Substitutions in a minibinder designed against a DUF4288 protein

The target was the DUF4288 domain-containing protein of Xanthomonas bonasiae.

Target sequence: MRWYAIRTVYAFGTKDDGTNVFEERIVAFEANDQDEAFAKAHKESVTYAADLNLEAHPDQVSYEQDGNALTDGYELWSKLFESRLELNEFYESLYVSYEYHPDPRPSS

Starting binder sequence: SRPDTPEEIAIKNKPKYAIYGAAIALLNILIAEAEREGDEERARKLIFIRDKLERALELSYDSFMKIYNGLMKMVKKLQ

All structures and binding effects described here were computed, not measured.

1. The binder substitutions E58P, L59A and K66L greatly reduced predicted binding, and the starting design remained the incumbent. At the end of helix 2, E58 had rested against target Y100, P102 and D103. In the following loop, L59 had covered target F12, G13 and V21, while in helix 3 the K66 backbone had hydrogen-bonded to target N53. The variant could not be placed reliably on the target, so the loss could not be traced to one change.

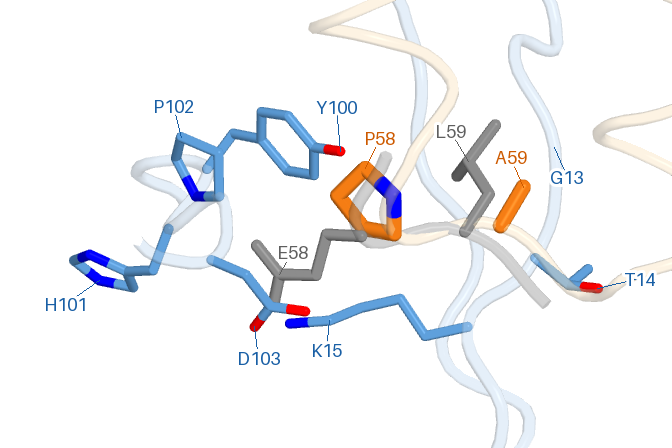
E58P and L59A laid onto the earlier design's pose near target G13, T14, Y100, P102 and D103, with old side chains gray, new ones orange and target residues blue. In every panel, a dashed line is a polar contact in that particular model; the text goes by what most predictions agree on, which may be fewer bonds.

2. With E58G alone, the modelled interaction got stronger, and this variant became the incumbent. The glutamate had hydrogen-bonded to the backbone of target D103, but had also held its negative charge near that aspartate's own. Glycine only grazed target K15, Y100, P102 and D103. Relief of repulsion or crowding probably outweighed the lost contacts.

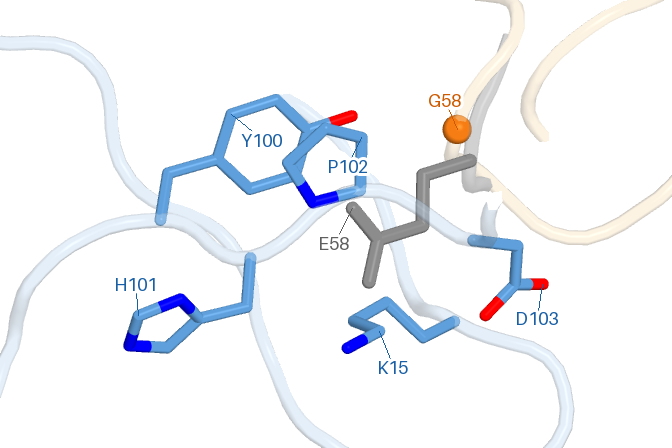
E58G beside target K15, Y100, P102 and D103.

3. Together, N13A, G21D and S60D improved predicted binding, and all were carried forward. In helix 1, A13 gave up the asparagine's hydrogen bond to target D16, while D21 formed a salt bridge with target R105 where glycine had made no lasting contact. In the loop, D60 kept the backbone-to-backbone bond with target T14 and hydrogen-bonded to its side chain, whereas serine had reached its backbone. The G58 backbone also gained a bond to target Y100. Either aspartate could have contributed to the gain.

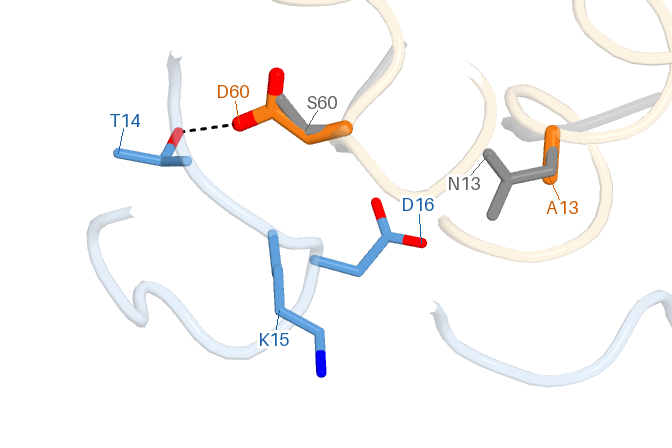
S60D and N13A near target T14, K15 and D16.

4. G70H, in helix 3, made the modelled interaction much weaker and was discarded. Glycine had only brushed target D51 and N53. Histidine pressed against D51, L52 and N53 and hydrogen-bonded to the backbone of target A50, but the bond from the binder's K66 backbone to target N53 disappeared. The helix probably lay too close to the target here to accommodate a ring.

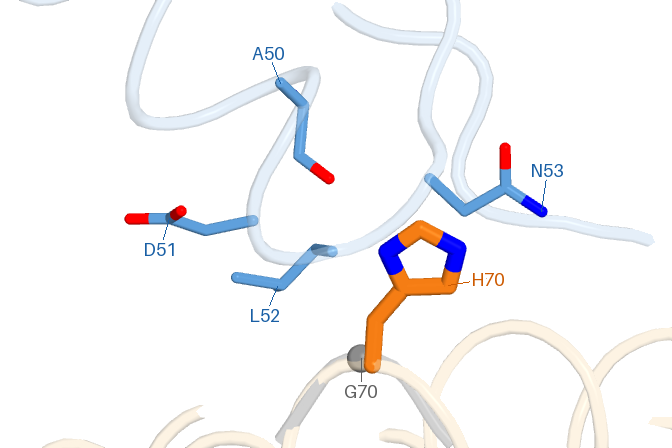
G70H against target A50, D51, L52 and N53.

5. Predicted binding fell sharply with K52E, G58F and K66S, which were not kept. In helix 2, K52 had formed a salt bridge with target E23, hydrogen-bonded to target Y48 and lain against target L52. G58 and K66 had bonded through their backbones to target Y100 and N53. No dependable model of the complex emerged. A glutamate facing E23 and a large ring at binder position 58 were both plausible liabilities.

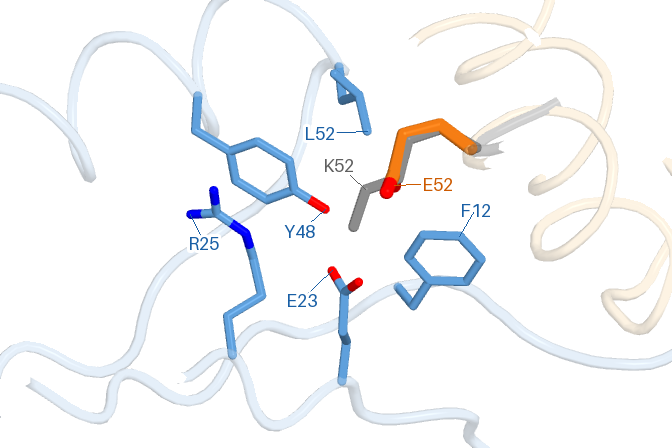
K52E laid onto the earlier design's pose near target E23, R25, Y48 and L52.

6. The pair L59A and M74A left predicted binding greatly reduced, and the incumbent stood. L59 had covered target F12, G13, T14 and V21, whereas alanine merely skimmed T14 and Y100. In helix 3, A74 lost the methionine's contact with target D51. Binder G58 and L71 gained backbone bonds to target D103 and D51, but the G58 bond to target Y100 and the S63 bond to the target T14 side chain were lost. Uncovering the hydrophobic F12 and V21 was a likely cost, although L59A was not tested alone.

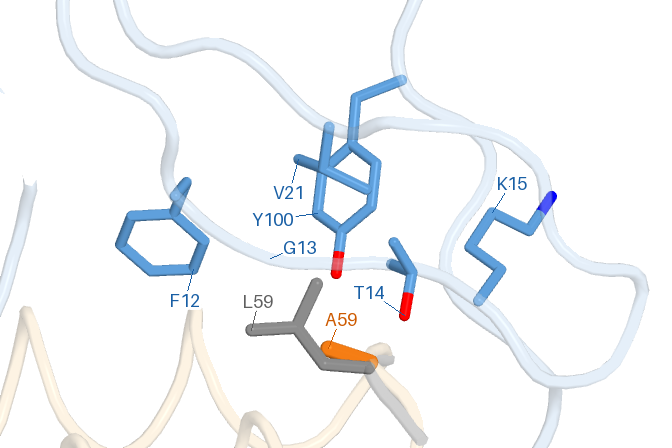
L59A near target F12, G13, T14 and V21.

7. The modelled interaction got weaker with D60V, so the aspartate stayed. Valine preserved the backbone pairing with target T14 and still touched T14 and D16, but it could not hydrogen-bond to the threonine hydroxyl. Binder S63 lost its bond to that hydroxyl too. This suggested that the loop position needed a polar acceptor as well as a suitable shape.

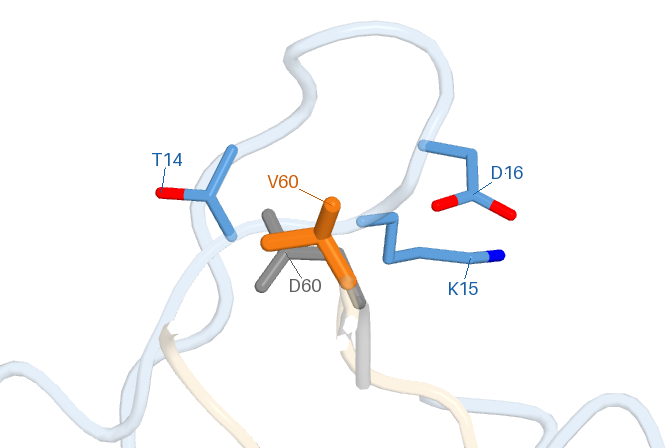
D60V beside target T14, K15 and D16.

8. A43V, R55L and L57V, all in helix 2, strengthened the modelled interaction and gave a new incumbent. L55 surrendered the arginine's salt bridge with target E23 but kept its contact with target F12 and its backbone bond to target Y100. Binder positions 43 and 57 had no lasting target contact before or after. G58 lost its bond to target Y100, while helix 1 gained ground: A13 met target P106, and Y17 met target P104 and hydrogen-bonded to the D103 backbone. Leucine may have suited the aromatic F12, or the substitutions may have helped indirectly by repositioning helix 1.

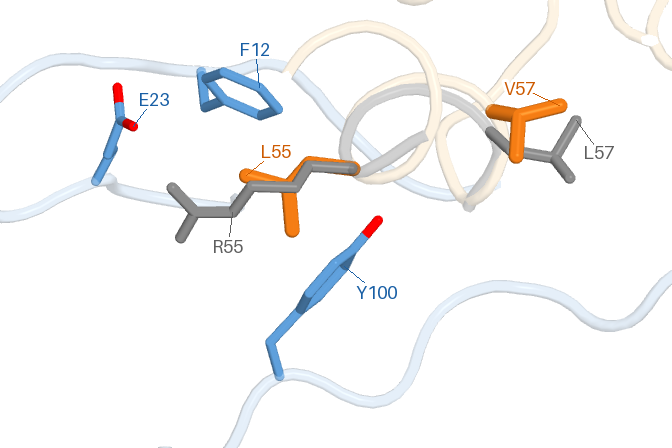
R55L and L57V near target F12, E23 and Y100.

9. Combining D21N, L59F and G70D greatly weakened the modelled interaction, and none was retained. The variant had no trustworthy placement on the target. It removed the charge that had paired with target R105, enlarged the leucine fitted against target F12 and V21, and replaced the glycine near target D51 with another acid. Any of these could have disrupted the fit.

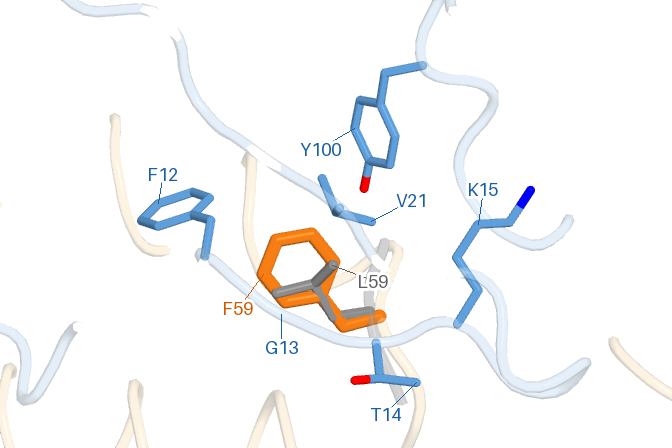
L59F near target F12, G13, T14, V21 and Y100.

10. G58I reduced predicted binding, and glycine was kept. In the incumbent, G58 made a backbone-to-backbone hydrogen bond with target D103. Isoleucine instead leaned on target K15, Y100 and P102, and binder Y17 lost its hold on target D103 and P104. Because glutamate had also fared worse than glycine, the likely requirement was room for the target's loop to approach.

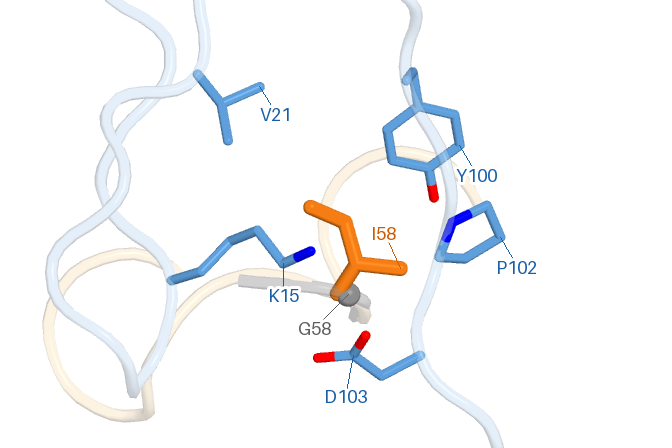
G58I among target K15, Y100, P102 and D103.

11. With D4A, Y17V and L55R, the modelled interaction was weaker, and the incumbent was unchanged. A4, in the binder's opening loop, gained a backbone bond with target D16, and R55 restored the salt bridge with target E23. However, valine made none of the tyrosine's contacts along target D103 to P106. Binder A13, G58 and D60 also lost contacts with target P106, D103 and K15, respectively. Releasing the target's C-terminal loop seemed to cost more than the new bonds returned.

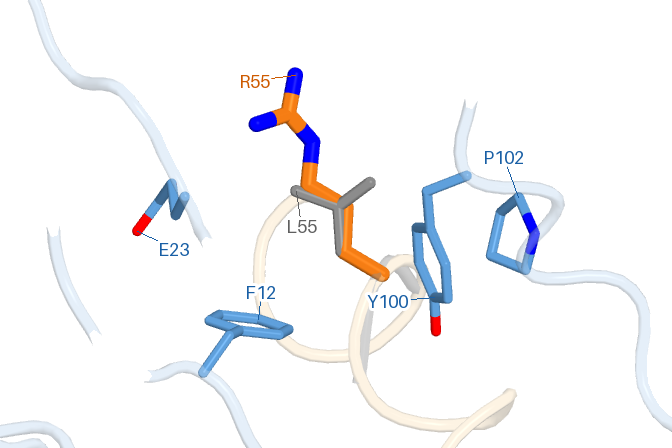
L55R near target F12, E23 and Y100.

12. K52P, L55E and K66Q brought a large drop in predicted binding and were rejected. The complex could not be modelled with any certainty. Proline removed the lysine that had engaged target E23 and Y48 and may have distorted helix 2, while glutamate put a charge where leucine had met target F12. The effect of replacing K66, which had lain against target N53, could not be separated from these.

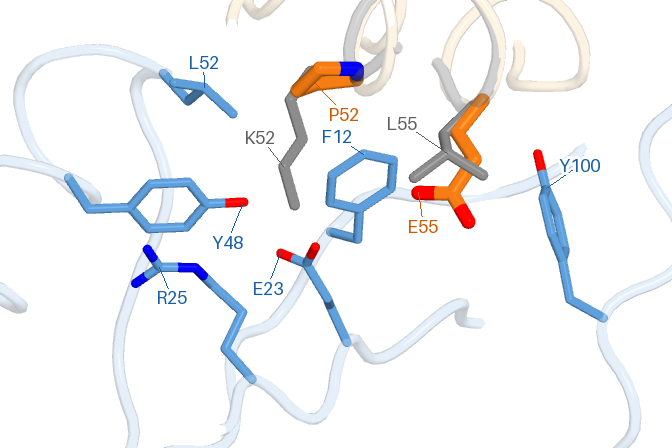
K52P and L55E laid onto the earlier design's pose near target F12, E23, Y48 and L52.

13. Predicted binding was reduced by Y17E, D60N and S63T, so the incumbent held. E17 abandoned the tyrosine's contacts with target D103 to P106. Binder A13 let go of target P106, and G58 traded its bond with target D103 for one with Y100. N60 and, in helix 3, T63 both bonded to the target T14 backbone, but neither reached its hydroxyl as D60 and S63 had. The losses echoed those of variants 7 and 11, and either set could have mattered.

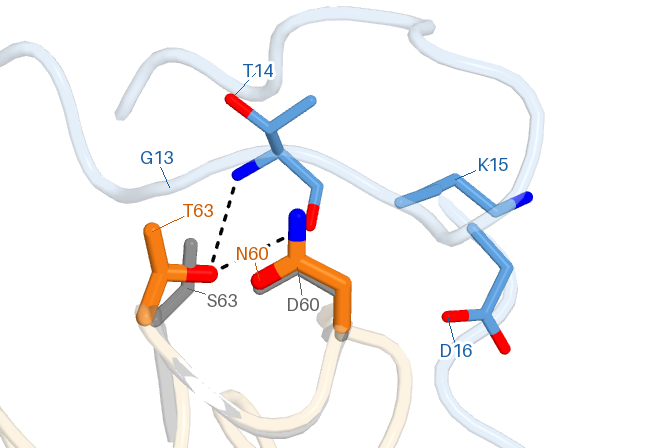
D60N and S63T beside target G13, T14, K15 and D16.

14. The variant carrying E8L, L55I and G58I had a weaker modelled interaction and was set aside. Position 8, in helix 1, stayed clear of the target. I55 still touched target F12 but lost the backbone bond to target Y100, which binder E54 now supplied. I58 lay against Y100 instead of bonding to target D103, and binder Y17 also lost its bond to D103. G58I had been unfavorable alone, so it might have accounted for the decline.

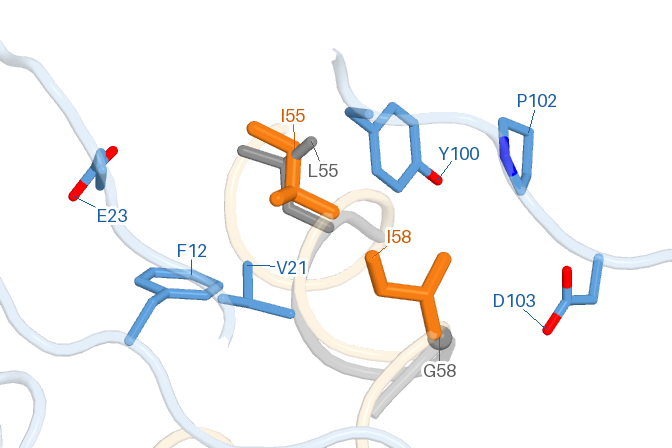
G58I and L55I near target F12, Y100, P102 and D103.

15. P15I and I47K improved predicted binding, and this variant became the incumbent. Neither position, in helices 1 and 2 respectively, had a lasting target contact before or after. The only addition was binder K14 settling against target P106. The contacts did not clearly explain the gain, though removing a proline may have steadied helix 1.

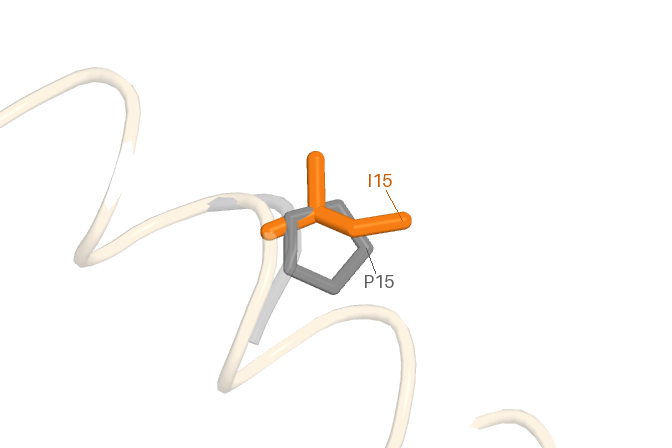
P15I, with no target residue close enough to be drawn.

16. The modelled interaction became far weaker with D21V, G70Y and L71Y, which were dropped. V21 in the binder lost the salt bridge with target R105. In helix 3, Y70 pushed against target D51 and L52, while Y71 only grazed the L52 that leucine had covered. Binder Y17 lost its bonds to the target D103 and R105 backbone, and binder F48 parted from target Y48. New contacts from V57 to target P104 and G58 to target Y100 did not compensate. As with histidine, bulk at position 70 may have displaced the binder.

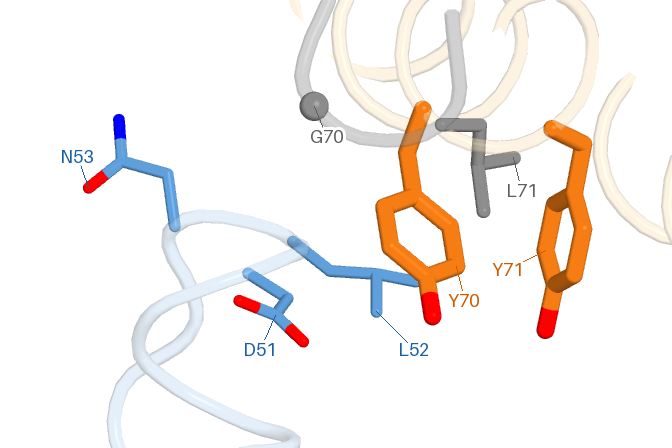
G70Y and L71Y against target D51, L52 and N53.

17. K16R, K52V and A56V lowered predicted binding, leaving the incumbent in place. In helix 1, R16 gained a salt bridge with target D16, where lysine had only brushed target D103. V52 still touched target L52 but lost the lysine's bonds to target E23 and Y48, even as it removed a positive charge near target R25. V56 met target F12 as alanine had, yet binder L55 lost contact with F12, and L59 shifted from target G13 toward Y100. The missing lysine and crowding around F12 were both possible causes.

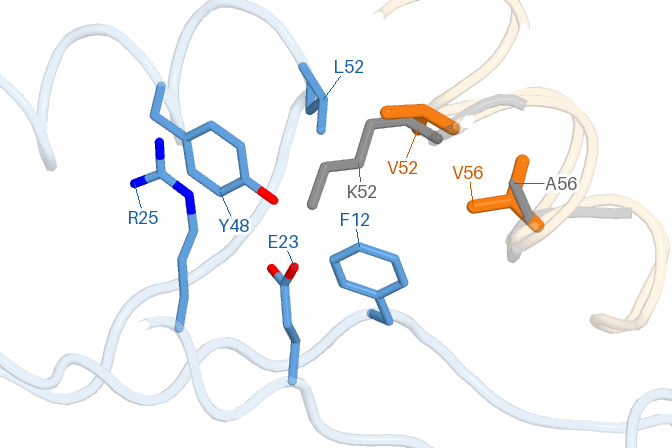
K52V and A56V near target F12, E23, R25, Y48 and L52.

18. D21W, G58R and L59Q greatly reduced predicted binding and were not adopted. W21 lost the salt bridge with target R105. R58 touched target P102 and bonded to the D103 backbone, but brought a positive charge close to R105. Q59 hydrogen-bonded to target Y100 while placing a polar amide against target F12 and V21. Binder Y17 lost its bonds to the target's C-terminal loop, and L55 its bond to target Y100. Charge and polarity both appeared poorly matched, although the substitutions were not separated.

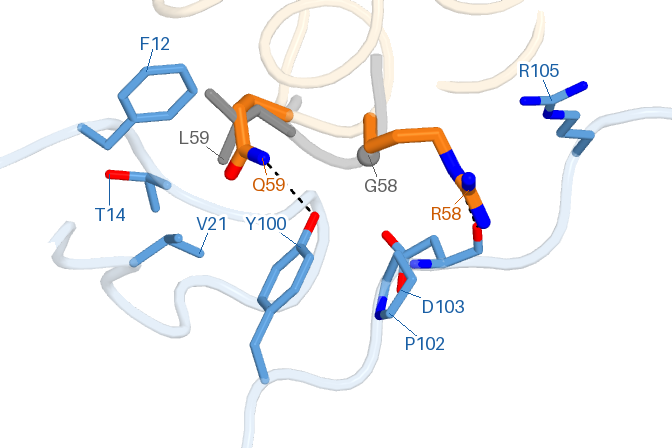
L59Q and G58R near target F12, V21, Y100, D103 and R105.

The best design was variant 15, which carried N13A, P15I, G21D, A43V, I47K, R55L, L57V, E58G and S60D. Its predicted binding was far stronger than that of the start, and its interface was modelled with confidence.

Final binder sequence: SRPDTPEEIAIKAKIKYAIYDAAIALLNILIAEAEREGDEERVRKLKFIRDKLELAVGLDYDSFMKIYNGLMKMVKKLQ

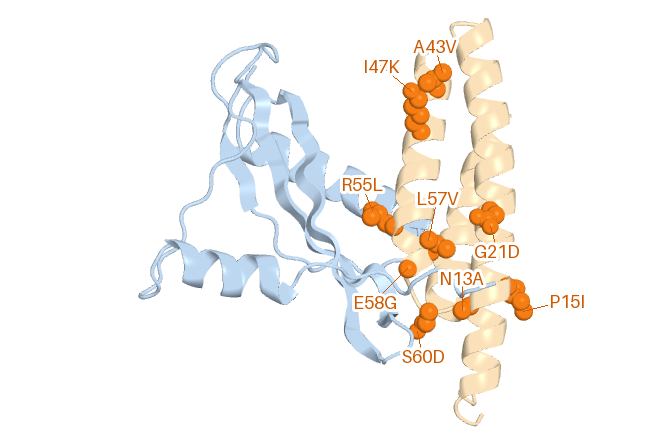
The final complex, with the target pale blue, the binder pale orange and side chains that differ from the start shown as orange spheres.

The predictions favored a nonpolar core around target F12, V21, L52 and L54, supplied by binder L55, A56, L59, I67 and L71, with F48 against target Y48 and M74 against target D51. Polar groups bordered this core. Binder K52 engaged target E23 and Y48, D60 and S63 hydrogen-bonded to target T14, and the K66 backbone bonded to target N53. The target's C-terminal loop was met by an aromatic hydrogen-bond donor at binder position 17 and an acid at position 21, opposite target R105.

Single substitutions gave the clearest guidance: the predictions favored glycine at binder positions 58 and 70, and aspartate over valine at 60. Variants that replaced Y17, D21, K52 or L59 all had reduced predicted binding, though always alongside other changes. The models therefore argued for keeping those residues, avoiding bulk where the binder runs close to the target, and avoiding like charges near target E23, D103 and R105. An added salt bridge or hydrogen bond was no assurance of a predicted gain when existing contacts were lost with it.